The surface that this nanobody covers on RelE, the toxin of an alphaproteobacterial toxin-antitoxin system, is built mainly from helices and strands. Hydrophobic side chains from both form a patch, with charged residues around its edges.

Target sequence: MSKPLHTVVETPDYVADAKRAGTTEAERQRSVDTYAKTPDYGDEIQGSGGFRKGRVAGRGKGRSGGYRVVSIYLDETTPVFLVAVLSKGDRENFTDAEVAEFKKVATAIKSARRRSKQR

Starting nanobody: DVQLVESGGGLVQAGGSLRVSCAASGRTPSIRAMGWFRQAPGKEREFVAAINWSDGDTYYADSVKGRFTISRDSAKNTVYLQMNSLKPEDTAVYYCAAARFNFYGLVKQAEGYMYWGQGTQVTVSS

The two are predicted to dock like this:
């Protein structure tokens, strides 16, 4: 049996970033498919509480032609969120302060999920 | 980092109007949403209104719908809250907040906001 696909949510900010980066609809669908099959795709941002960064290659562009996605994956019952696309000139690593803010967001999502499930 | 400064609070009679504003400075390109929360003495901080920076969508607490209007000036990184038909129950410290991420329903939750102003007092007398 094939493994069930994971739910992927493209946030409005991610969609805006991806369009600004010049992605096609087909490339964005490929990104969704990648995370649906592999919700922990990419490298964990250590200390962020579940944020990851990864490069998704576009069709026919090879790896150098893809774009850098920031995602968050918390567990198998929570959708993976695509939250940003990094610009070509952006830093490769986040500062400790930025990572601490990411962890606050991850905690907030976990808390919101707990309240929703208890209703 | 992002710094938020509220202004425009004060004393107003019931039925009156007041406009508060919040200017953001610093690393403002990271802002994805801005909102207003309020806290009255002895109560928990509650959501009032928010605006999504990317598409301009607005959100309101049921208690303020039809009376309050949130708007933005994206060129100045400023959000406004126009408060009409004010009631004594609206008396509170109003806090401006900014979010770095706008997803998963966090726009109405204080936990979704990473940057906060010092607050501005709004007092509605009867």
């Amino acid at each position: 049996m094939s493994k069930p696909l994971h739910t992927v949510v493209e946030t409005p900010d991610y969609v805006a970033d991806a369009k600004r980066a010049g992605t096609t609809e087909a490339e964005r669908q490929r990104s969704v498919d990648t995370y649906a099959k592999t919700p922990d795709y990419g490298d964990e941002i250590q200390g962020s509480g579940g944020f990851r960064k990864g490069r998704v290659a576009g069709r026919g562009k090879g790896r150098s032609g893809g774009y850098r996605v920031v995602s968050i994956y918390l567990d198998e019952t929570t959708p993976v969120f695509l939250v940003a696309v990094l610009s070509k000139g952006d830093r490769e690593n986040f500062t400790d302060a930025e990572v601490a803010e990411f962890k606050k967001v991850a905690t907030a999502i976990k808390s919101a999920r707990r309240r929703s499930k208890q209703r | 980092d992002v710094q938020l400064v509220e202004s425009g609070g004060g004393l107003v009679q019931a039925g009156g109007s007041l406009r508060v504003s919040c200017a953001a400075s610093g690393r403002t390109p990271s802002i994805r949403a801005m909102g207003w929360f309020r806290q009255a003495p002895g109560k928990e901080r509650e959501f009032v209104a928010a605006i999504n920076w990317s598409d301009g969508d607005t959100y309101y607490a049921d208690s303020v719908k039809g009376r309050f209007t949130i708007s933005r000036d994206s060129a100045k990184n400023t959000v406004y809250l126009q408060m009409n038909s004010l009631k004594p129950e609206d008396t509170a410290v109003y806090y401006c907040a900014a979010a770095r991420f706008n997803f998963y329903g966090l726009v109405k939750q204080a936990e979704g906001y990473m940057y906060w102003g010092q607050g501005t007092q709004v007092t509605v007398s009867s």

Every structure and effect described here is computed, and none rests on measurement. Residues are numbered sequentially along each chain, without an antibody numbering scheme. Initially, the binder's CDR3 loop lies over target F51, F81, V83, F102, V105 and I109, while CDR1 reaches target D13, D17 and E98. Each variant is made from, and compared with, the best design so far, called the reference.

## Variant 1: positions 100 and 112

The binder's CDR3 changes from R to I at position 100 and G to A at position 112. The arginine forms a salt bridge with target E98 and packs on F102, while the glycine grazes A108. The predicted verdict is a gain, and this variant becomes the reference.

Binder I100 rests against target E101, and the new alanine brushes E101 and V105. Binder F103, L106 and M114 gain contacts with target I72, V105 and A97, respectively, although binder Q109 loses its hydrogen bond to target R115. Broader packing may outweigh the lost polar interactions, but neither mutation can be credited alone.

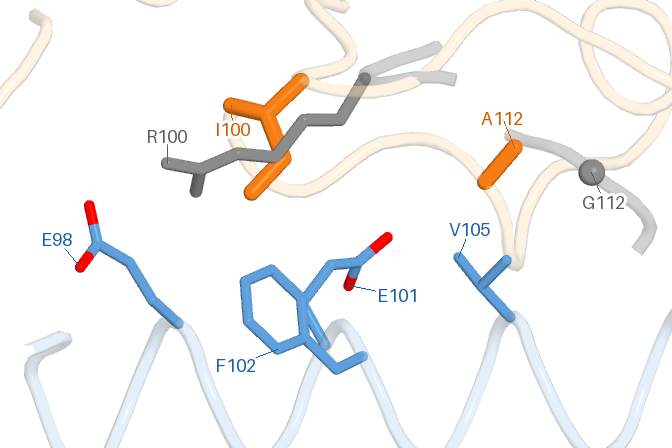
R to I at position 100 and G to A at position 112 near target E98, E101, F102 and V105, with old side chains gray, new ones orange and target residues blue. Each close-up shows one of several predicted models, with close polar atoms joined by dashes; the description keeps to bonds found in a majority of the models.

## Variant 2: positions 52 and 103

The mutations are N to H at position 52, in CDR2, and F to N at position 103, in CDR3. The asparagine barely reaches target D13, whereas the phenylalanine contacts T11, I72, F81, V83, V105 and I109. If both are introduced, binding is predicted to suffer greatly, so the reference stands.

No reliable pose emerges. A polar amide on so hydrophobic a patch is the likelier cause, though the histidine may contribute.

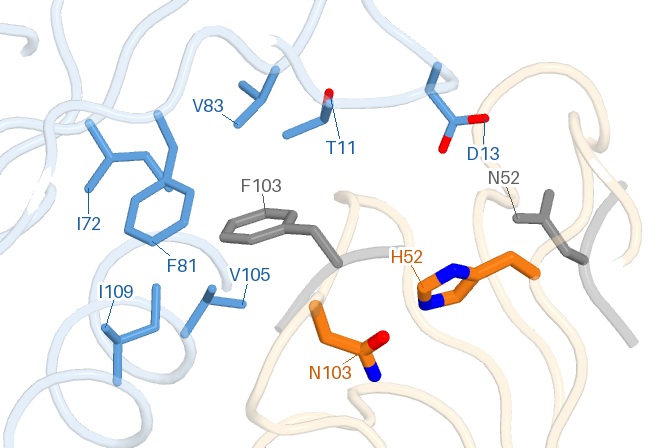
F to N at position 103 and N to H at position 52, with target T11, D13, I72, F81, V83, V105 and I109.

## Variant 3: positions 106 and 113

CDR3 changes from L to I at position 106 and Y to F at position 113. The leucine lies against target V105, A108 and I109, and the tyrosine skims E101. Next to the reference, this variant is predicted to bind about equally well, and it is not adopted.

Both replacements keep the same contacts, suggesting that neither the leucine's exact branching nor the tyrosine's hydroxyl is essential.

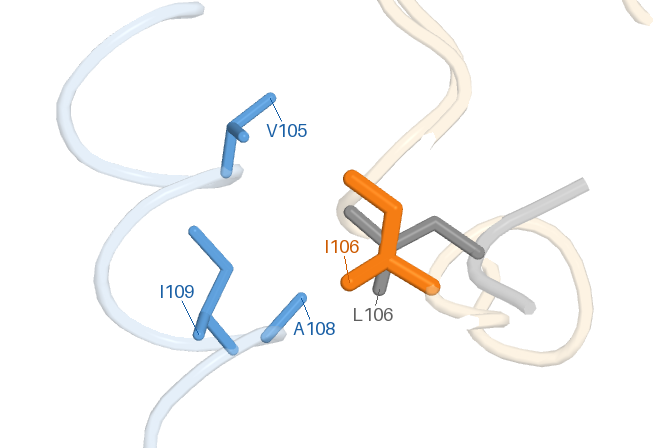
L to I at position 106, with target V105, A108 and I109.

## Variant 4: positions 52 and 100

This variant has N to A at position 52 and I to S at position 100, replacing residues that graze target D13 and pack on E101, respectively. Bearing these mutations, the binder is expected to bind less strongly, and both are dropped.

Neither small residue holds a steady contact, and binder L106 and M114 lose target V105 and A97. Serine may offer too little nonpolar surface, although its effect is not isolated.

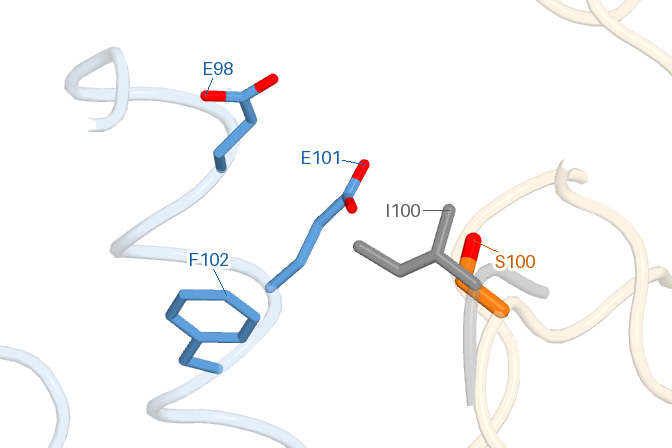
I to S at position 100, with target E98, E101 and F102.

## Variant 5: positions 104 and 113

Two CDR3 tyrosines change: Y to V at position 104 and Y to T at position 113. The first packs on target F81 and I109, and the second only brushes E101. When both are replaced, the modelled complex is far weaker, and the reference is kept.

The binder has no dependable placement. Losing the rings could remove both target packing and support for the loop itself.

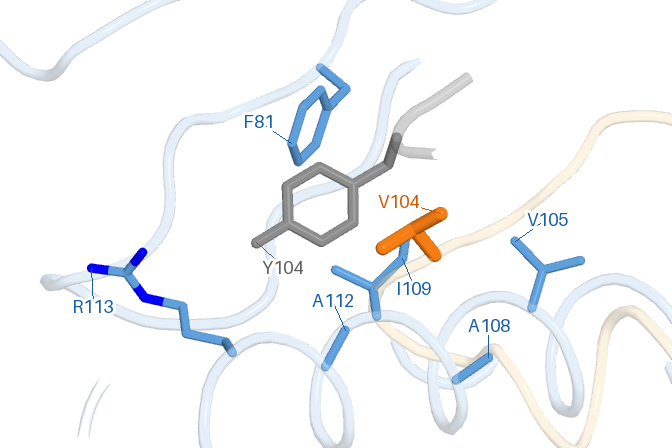
Y to V at position 104, laid onto the earlier design's pose, with target F81, V105, A108, I109, A112 and R113.

## Variant 6: position 32

The single mutation is R to K at position 32, in CDR1. The arginine packs on target D13 and forms salt bridges with D13 and D17, close to the like-charged R20. The computed verdict is a loss, so arginine stays.

The pose becomes uncertain. Lysine preserves the charge, which suggests that arginine's longer reach or its flat guanidinium group, with several hydrogen-bond donors, matters here.

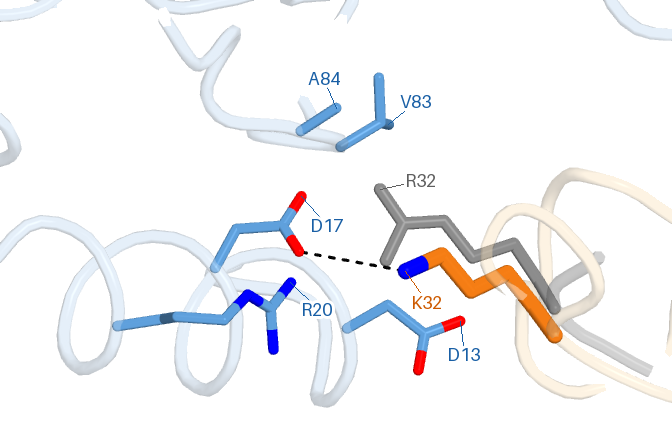
R to K at position 32, with target D13, D17, R20, V83 and A84.

## Variant 7: position 52

The mutation is N to R at position 52, where the asparagine makes only marginal contact with target D13. If arginine is introduced, the prediction is severely impaired binding, and the reference is unchanged.

Although a positive charge might seem suited to the nearby aspartate, no trustworthy pose is obtained, and the contacts offer no explanation.

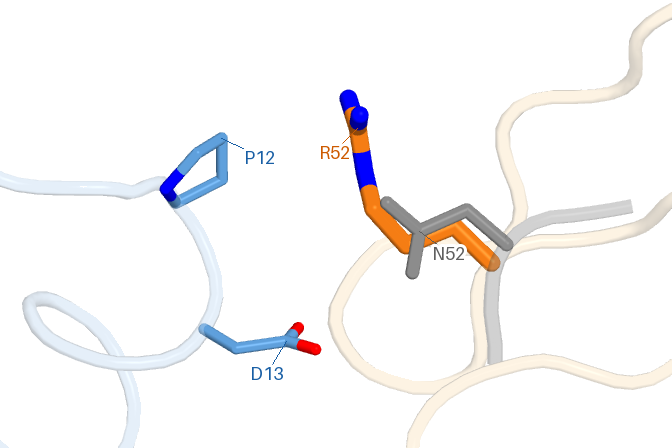
N to R at position 52, with target P12 and D13.

## Variant 8: positions 101, 103 and 105

CDR3 receives F to V at position 101, F to L at position 103 and G to F at position 105. Binder F101 packs on target F51, V83 and F102, binder F103 spans T11, I72, F81, V83, V105 and I109, and the glycine has no steady contact. Next to the reference, this variant is predicted to bind better, and all three mutations are carried forward.

Binder V101 retains target F51 and F102, while binder L103 and F105 both meet target F81 and I109. Binder L106 loses target V105, and binder R32 is no longer close to target R20. Redistributing hydrophobic bulk along the loop may improve the fit, but the individual contributions cannot be separated.

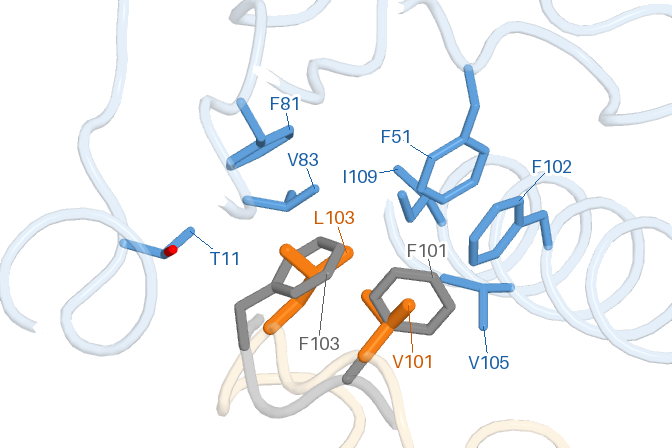
F to L at position 103 and F to V at position 101, with target T11, F51, F81, V83, F102, V105 and I109.

## Variant 9: position 108

The mutation is K to S at position 108, a CDR3 residue with no steady target contact. Bearing serine, the binder is predicted to bind less strongly, so lysine is retained.

Serine makes no lasting contact either. The interface does not explain the loss, which might reflect loop conformation or overall charge.

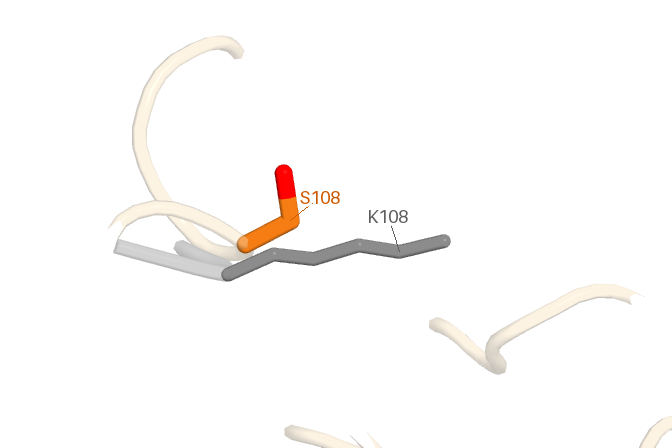
K to S at position 108, with no target residue close enough to be drawn.

## Variant 10: position 100

The mutation is I to Y at position 100, where isoleucine now packs on target E98 and E101. When tyrosine is introduced, the computed complex is much weaker, and isoleucine stays.

Tyrosine finds no stable contact, and binder M114 loses target A97, although binder V101 gains target V83. Together with the serine variant, this suggests a site suited to a medium-sized aliphatic side chain.

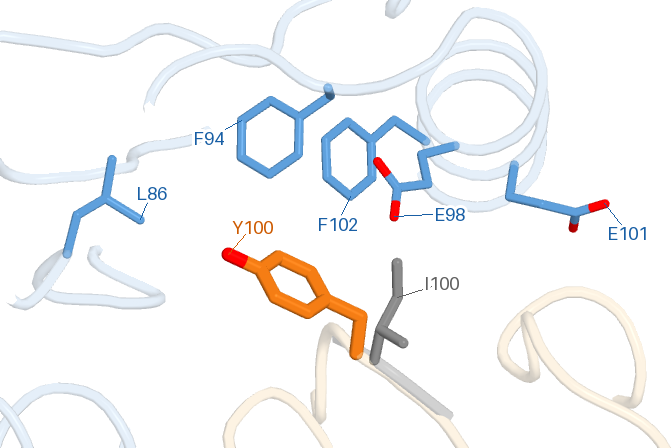
I to Y at position 100, with target L86, F94, E98, E101 and F102.

## Variant 11: position 52

N to R at position 52 is tried again, now on the reference from variant 8, in which the asparagine has no steady target contact. The predicted verdict is a gain, and this variant becomes the reference.

Binder R52 packs on target P12, and binder F105 gains target A112. No new salt bridge appears, so packing may account for the benefit. The same mutation gave a large predicted loss in variant 7, so its effect seems to depend on the CDR3 that accompanies it.

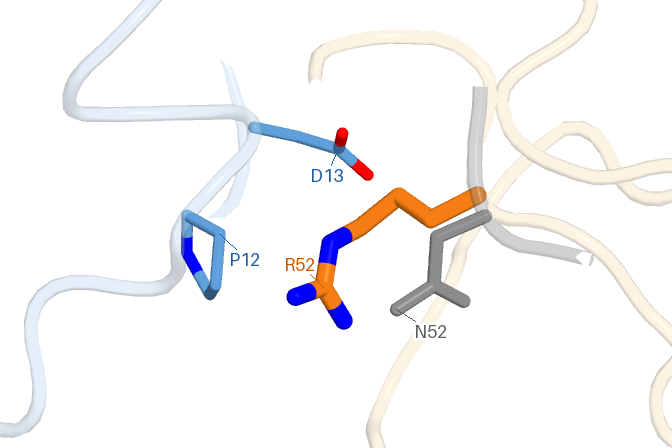
N to R at position 52, with target P12 and D13.

## Variant 12: positions 54, 56 and 114

CDR2 takes S to V at position 54 and G to D at position 56, and CDR3 takes M to N at position 114. The serine hydrogen-bonds to target D13, the glycine has no steady contact, and the methionine lies along A97, E98 and E101. If all three are introduced, predicted binding is essentially unchanged, and the reference stands.

Binder V54 packs on target P12, binder D56 stays out of steady contact, and binder N114 hydrogen-bonds to target E101, including its backbone. Binder V101 and Y115 gain target V83 and E101, while binder I100 loses target E98. These exchanges may roughly cancel.

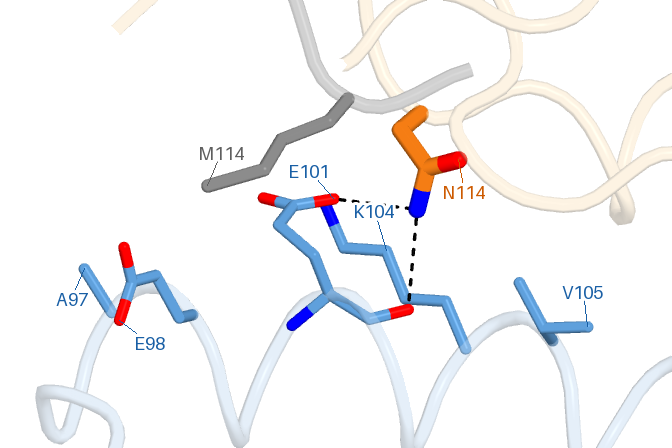
M to N at position 114, with target A97, E98, E101, K104 and V105.

## Variant 13: positions 32 and 114

R to K at position 32 is paired with M to N at position 114. The arginine packs on target D13 and pairs with D17, and the methionine contacts A97, E98 and E101. Next to the reference, this variant is predicted to bind worse, and it is set aside.

Lysine keeps both contacts, asparagine again hydrogen-bonds to target E101, and binder I100 again loses target E98. The contacts leave the loss largely unexplained, but variant 6 makes lysine the likelier cause.

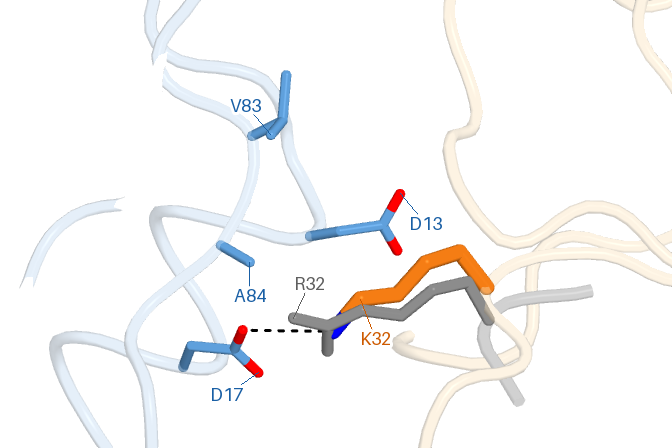
R to K at position 32, with target D13, D17, V83 and A84.

## Variant 14: positions 32, 52 and 114

The mutations are R to L at position 32, R to Y at position 52 and M to W at position 114. The original residues contact target D13 and D17, P12, and A97, E98 and E101, respectively. Bearing all three, the binder is expected to bind far less strongly, and none is kept.

No convincing pose results. Leucine cannot form the salt bridge to target D17, and the new rings may fit poorly, but these effects are confounded.

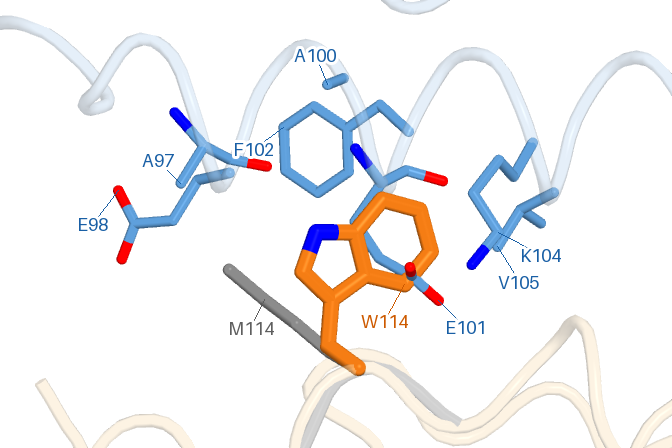
M to W at position 114, laid onto the earlier design's pose, with target A97, E98, A100, E101, F102, K104 and V105.

## Variant 15: positions 32 and 102

R to K at position 32 now accompanies N to A at position 102, in CDR3. The arginine engages target D13 and D17, while the asparagine just reaches D13. When both are introduced, the predicted complex is far weaker, and the reference remains.

The replacements preserve these contacts, but binder L103 loses target F81. The asparagine may help position its hydrophobic neighbours, though lysine could share responsibility.

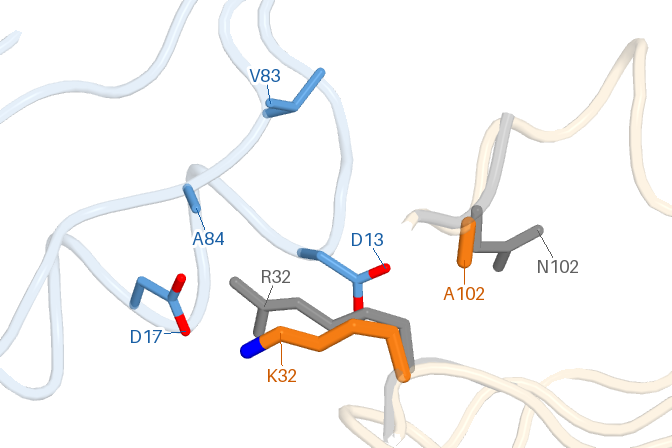
R to K at position 32 and N to A at position 102, with target D13, D17, V83 and A84.

## Variant 16: position 113

The mutation is Y to L at position 113, where the tyrosine only skims target E101 and K104. The computed verdict is a large loss, so tyrosine is retained.

The pose is unreliable. Phenylalanine was tolerated here, whereas variants with threonine or leucine fare badly, suggesting that an aromatic ring supports the shape of CDR3.

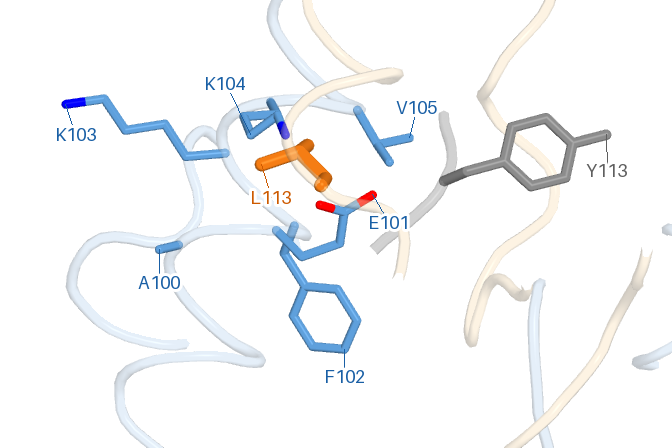
Y to L at position 113, laid onto the earlier design's pose, with target A100, E101, F102, K103, K104 and V105.

## Variant 17: positions 27 and 55

The mutations are R to Y at position 27, in CDR1, and D to P at position 55, in CDR2. The arginine forms a salt bridge with target E98 near the like-charged R91, and the aspartate grazes P12. If both are introduced, binding is predicted to be greatly impaired, and neither is adopted.

Tyrosine packs on target R91 and proline on P12, but the salt bridge is gone. Binder R52 also loses target P12, and binder S54 its hydrogen bond to target D13, possibly because proline reshapes CDR2. Either mutation could be responsible.

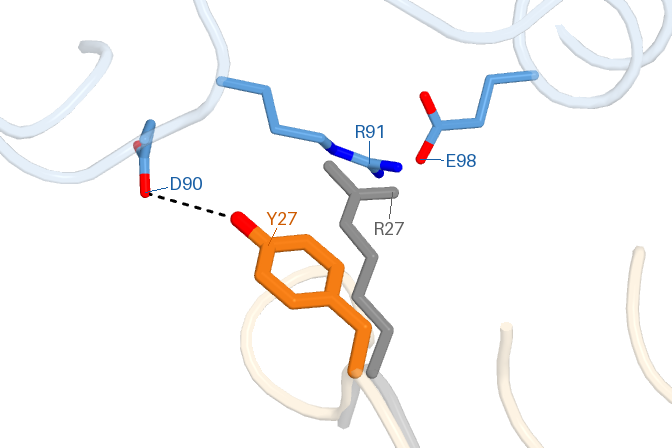
R to Y at position 27, with target D90, R91 and E98.

## Variant 18: positions 32 and 109

R to K at position 32 is combined with Q to L at position 109, in CDR3. The arginine contacts target D13 and D17, and the glutamine lightly touches A108 and R115. Next to the reference, this variant is predicted to bind far worse, and it is discarded.

No pose can be assigned with confidence. The loss exceeds that seen for lysine alone on an earlier reference, so leucine may add a penalty at this polar edge.

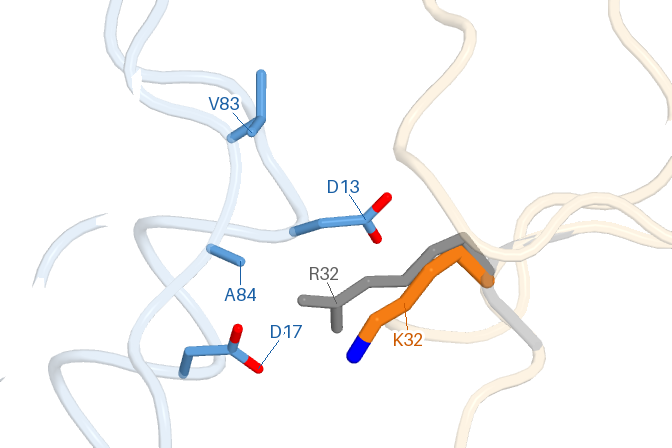
R to K at position 32, laid onto the earlier design's pose, with target D13, D17, V83 and A84.

## The resulting design

The best design overall is variant 11, which has a confidently modelled interface and is predicted to bind far better than the starting nanobody. Its new residues are R52, I100, V101, L103, F105 and A112.

Final sequence: DVQLVESGGGLVQAGGSLRVSCAASGRTPSIRAMGWFRQAPGKEREFVAAIRWSDGDTYYADSVKGRFTISRDSAKNTVYLQMNSLKPEDTAVYYCAAAIVNLYFLVKQAEAYMYWGQGTQVTVSS

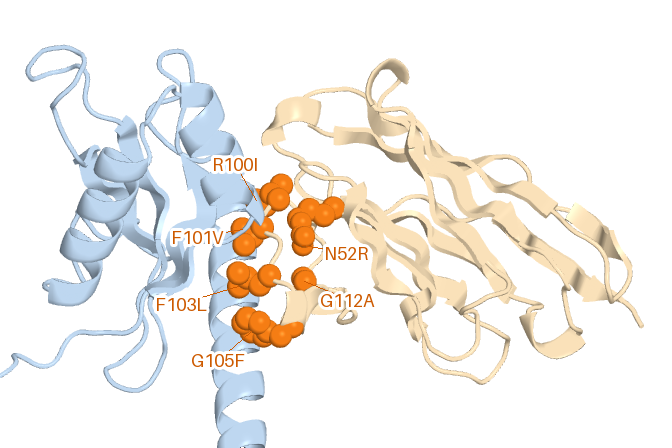
The whole final complex, with the target pale blue, the binder pale orange and side chains that differ from the start as orange spheres.

The predictions favor a hydrophobic CDR3 surface with charged and polar contacts around it. Binder V101 covers target F51, F102 and V105, binder L103 and F105 share target F81 and I109, and binder L106 rests on target A108. Position 100 suits a medium aliphatic side chain against target E98, E101 and F102. Nearby, binder M114 packs along the same helix, though a hydrogen-bonding asparagine is tolerated in one combination.

At the edges, the predictions favor arginine at binder position 32 for target D13 and D17, and keeping binder R27 paired with target E98. Arginine at position 52, against target P12, is favored only with the remodelled CDR3. They also favor an aromatic ring at position 113 and retaining binder K108, despite little or no target contact. Best avoided are lysine at position 32, tyrosine at position 100 and leucine at position 113 and, on the weaker evidence of combined mutations, small or polar replacements at binder positions 100 and 102 to 104.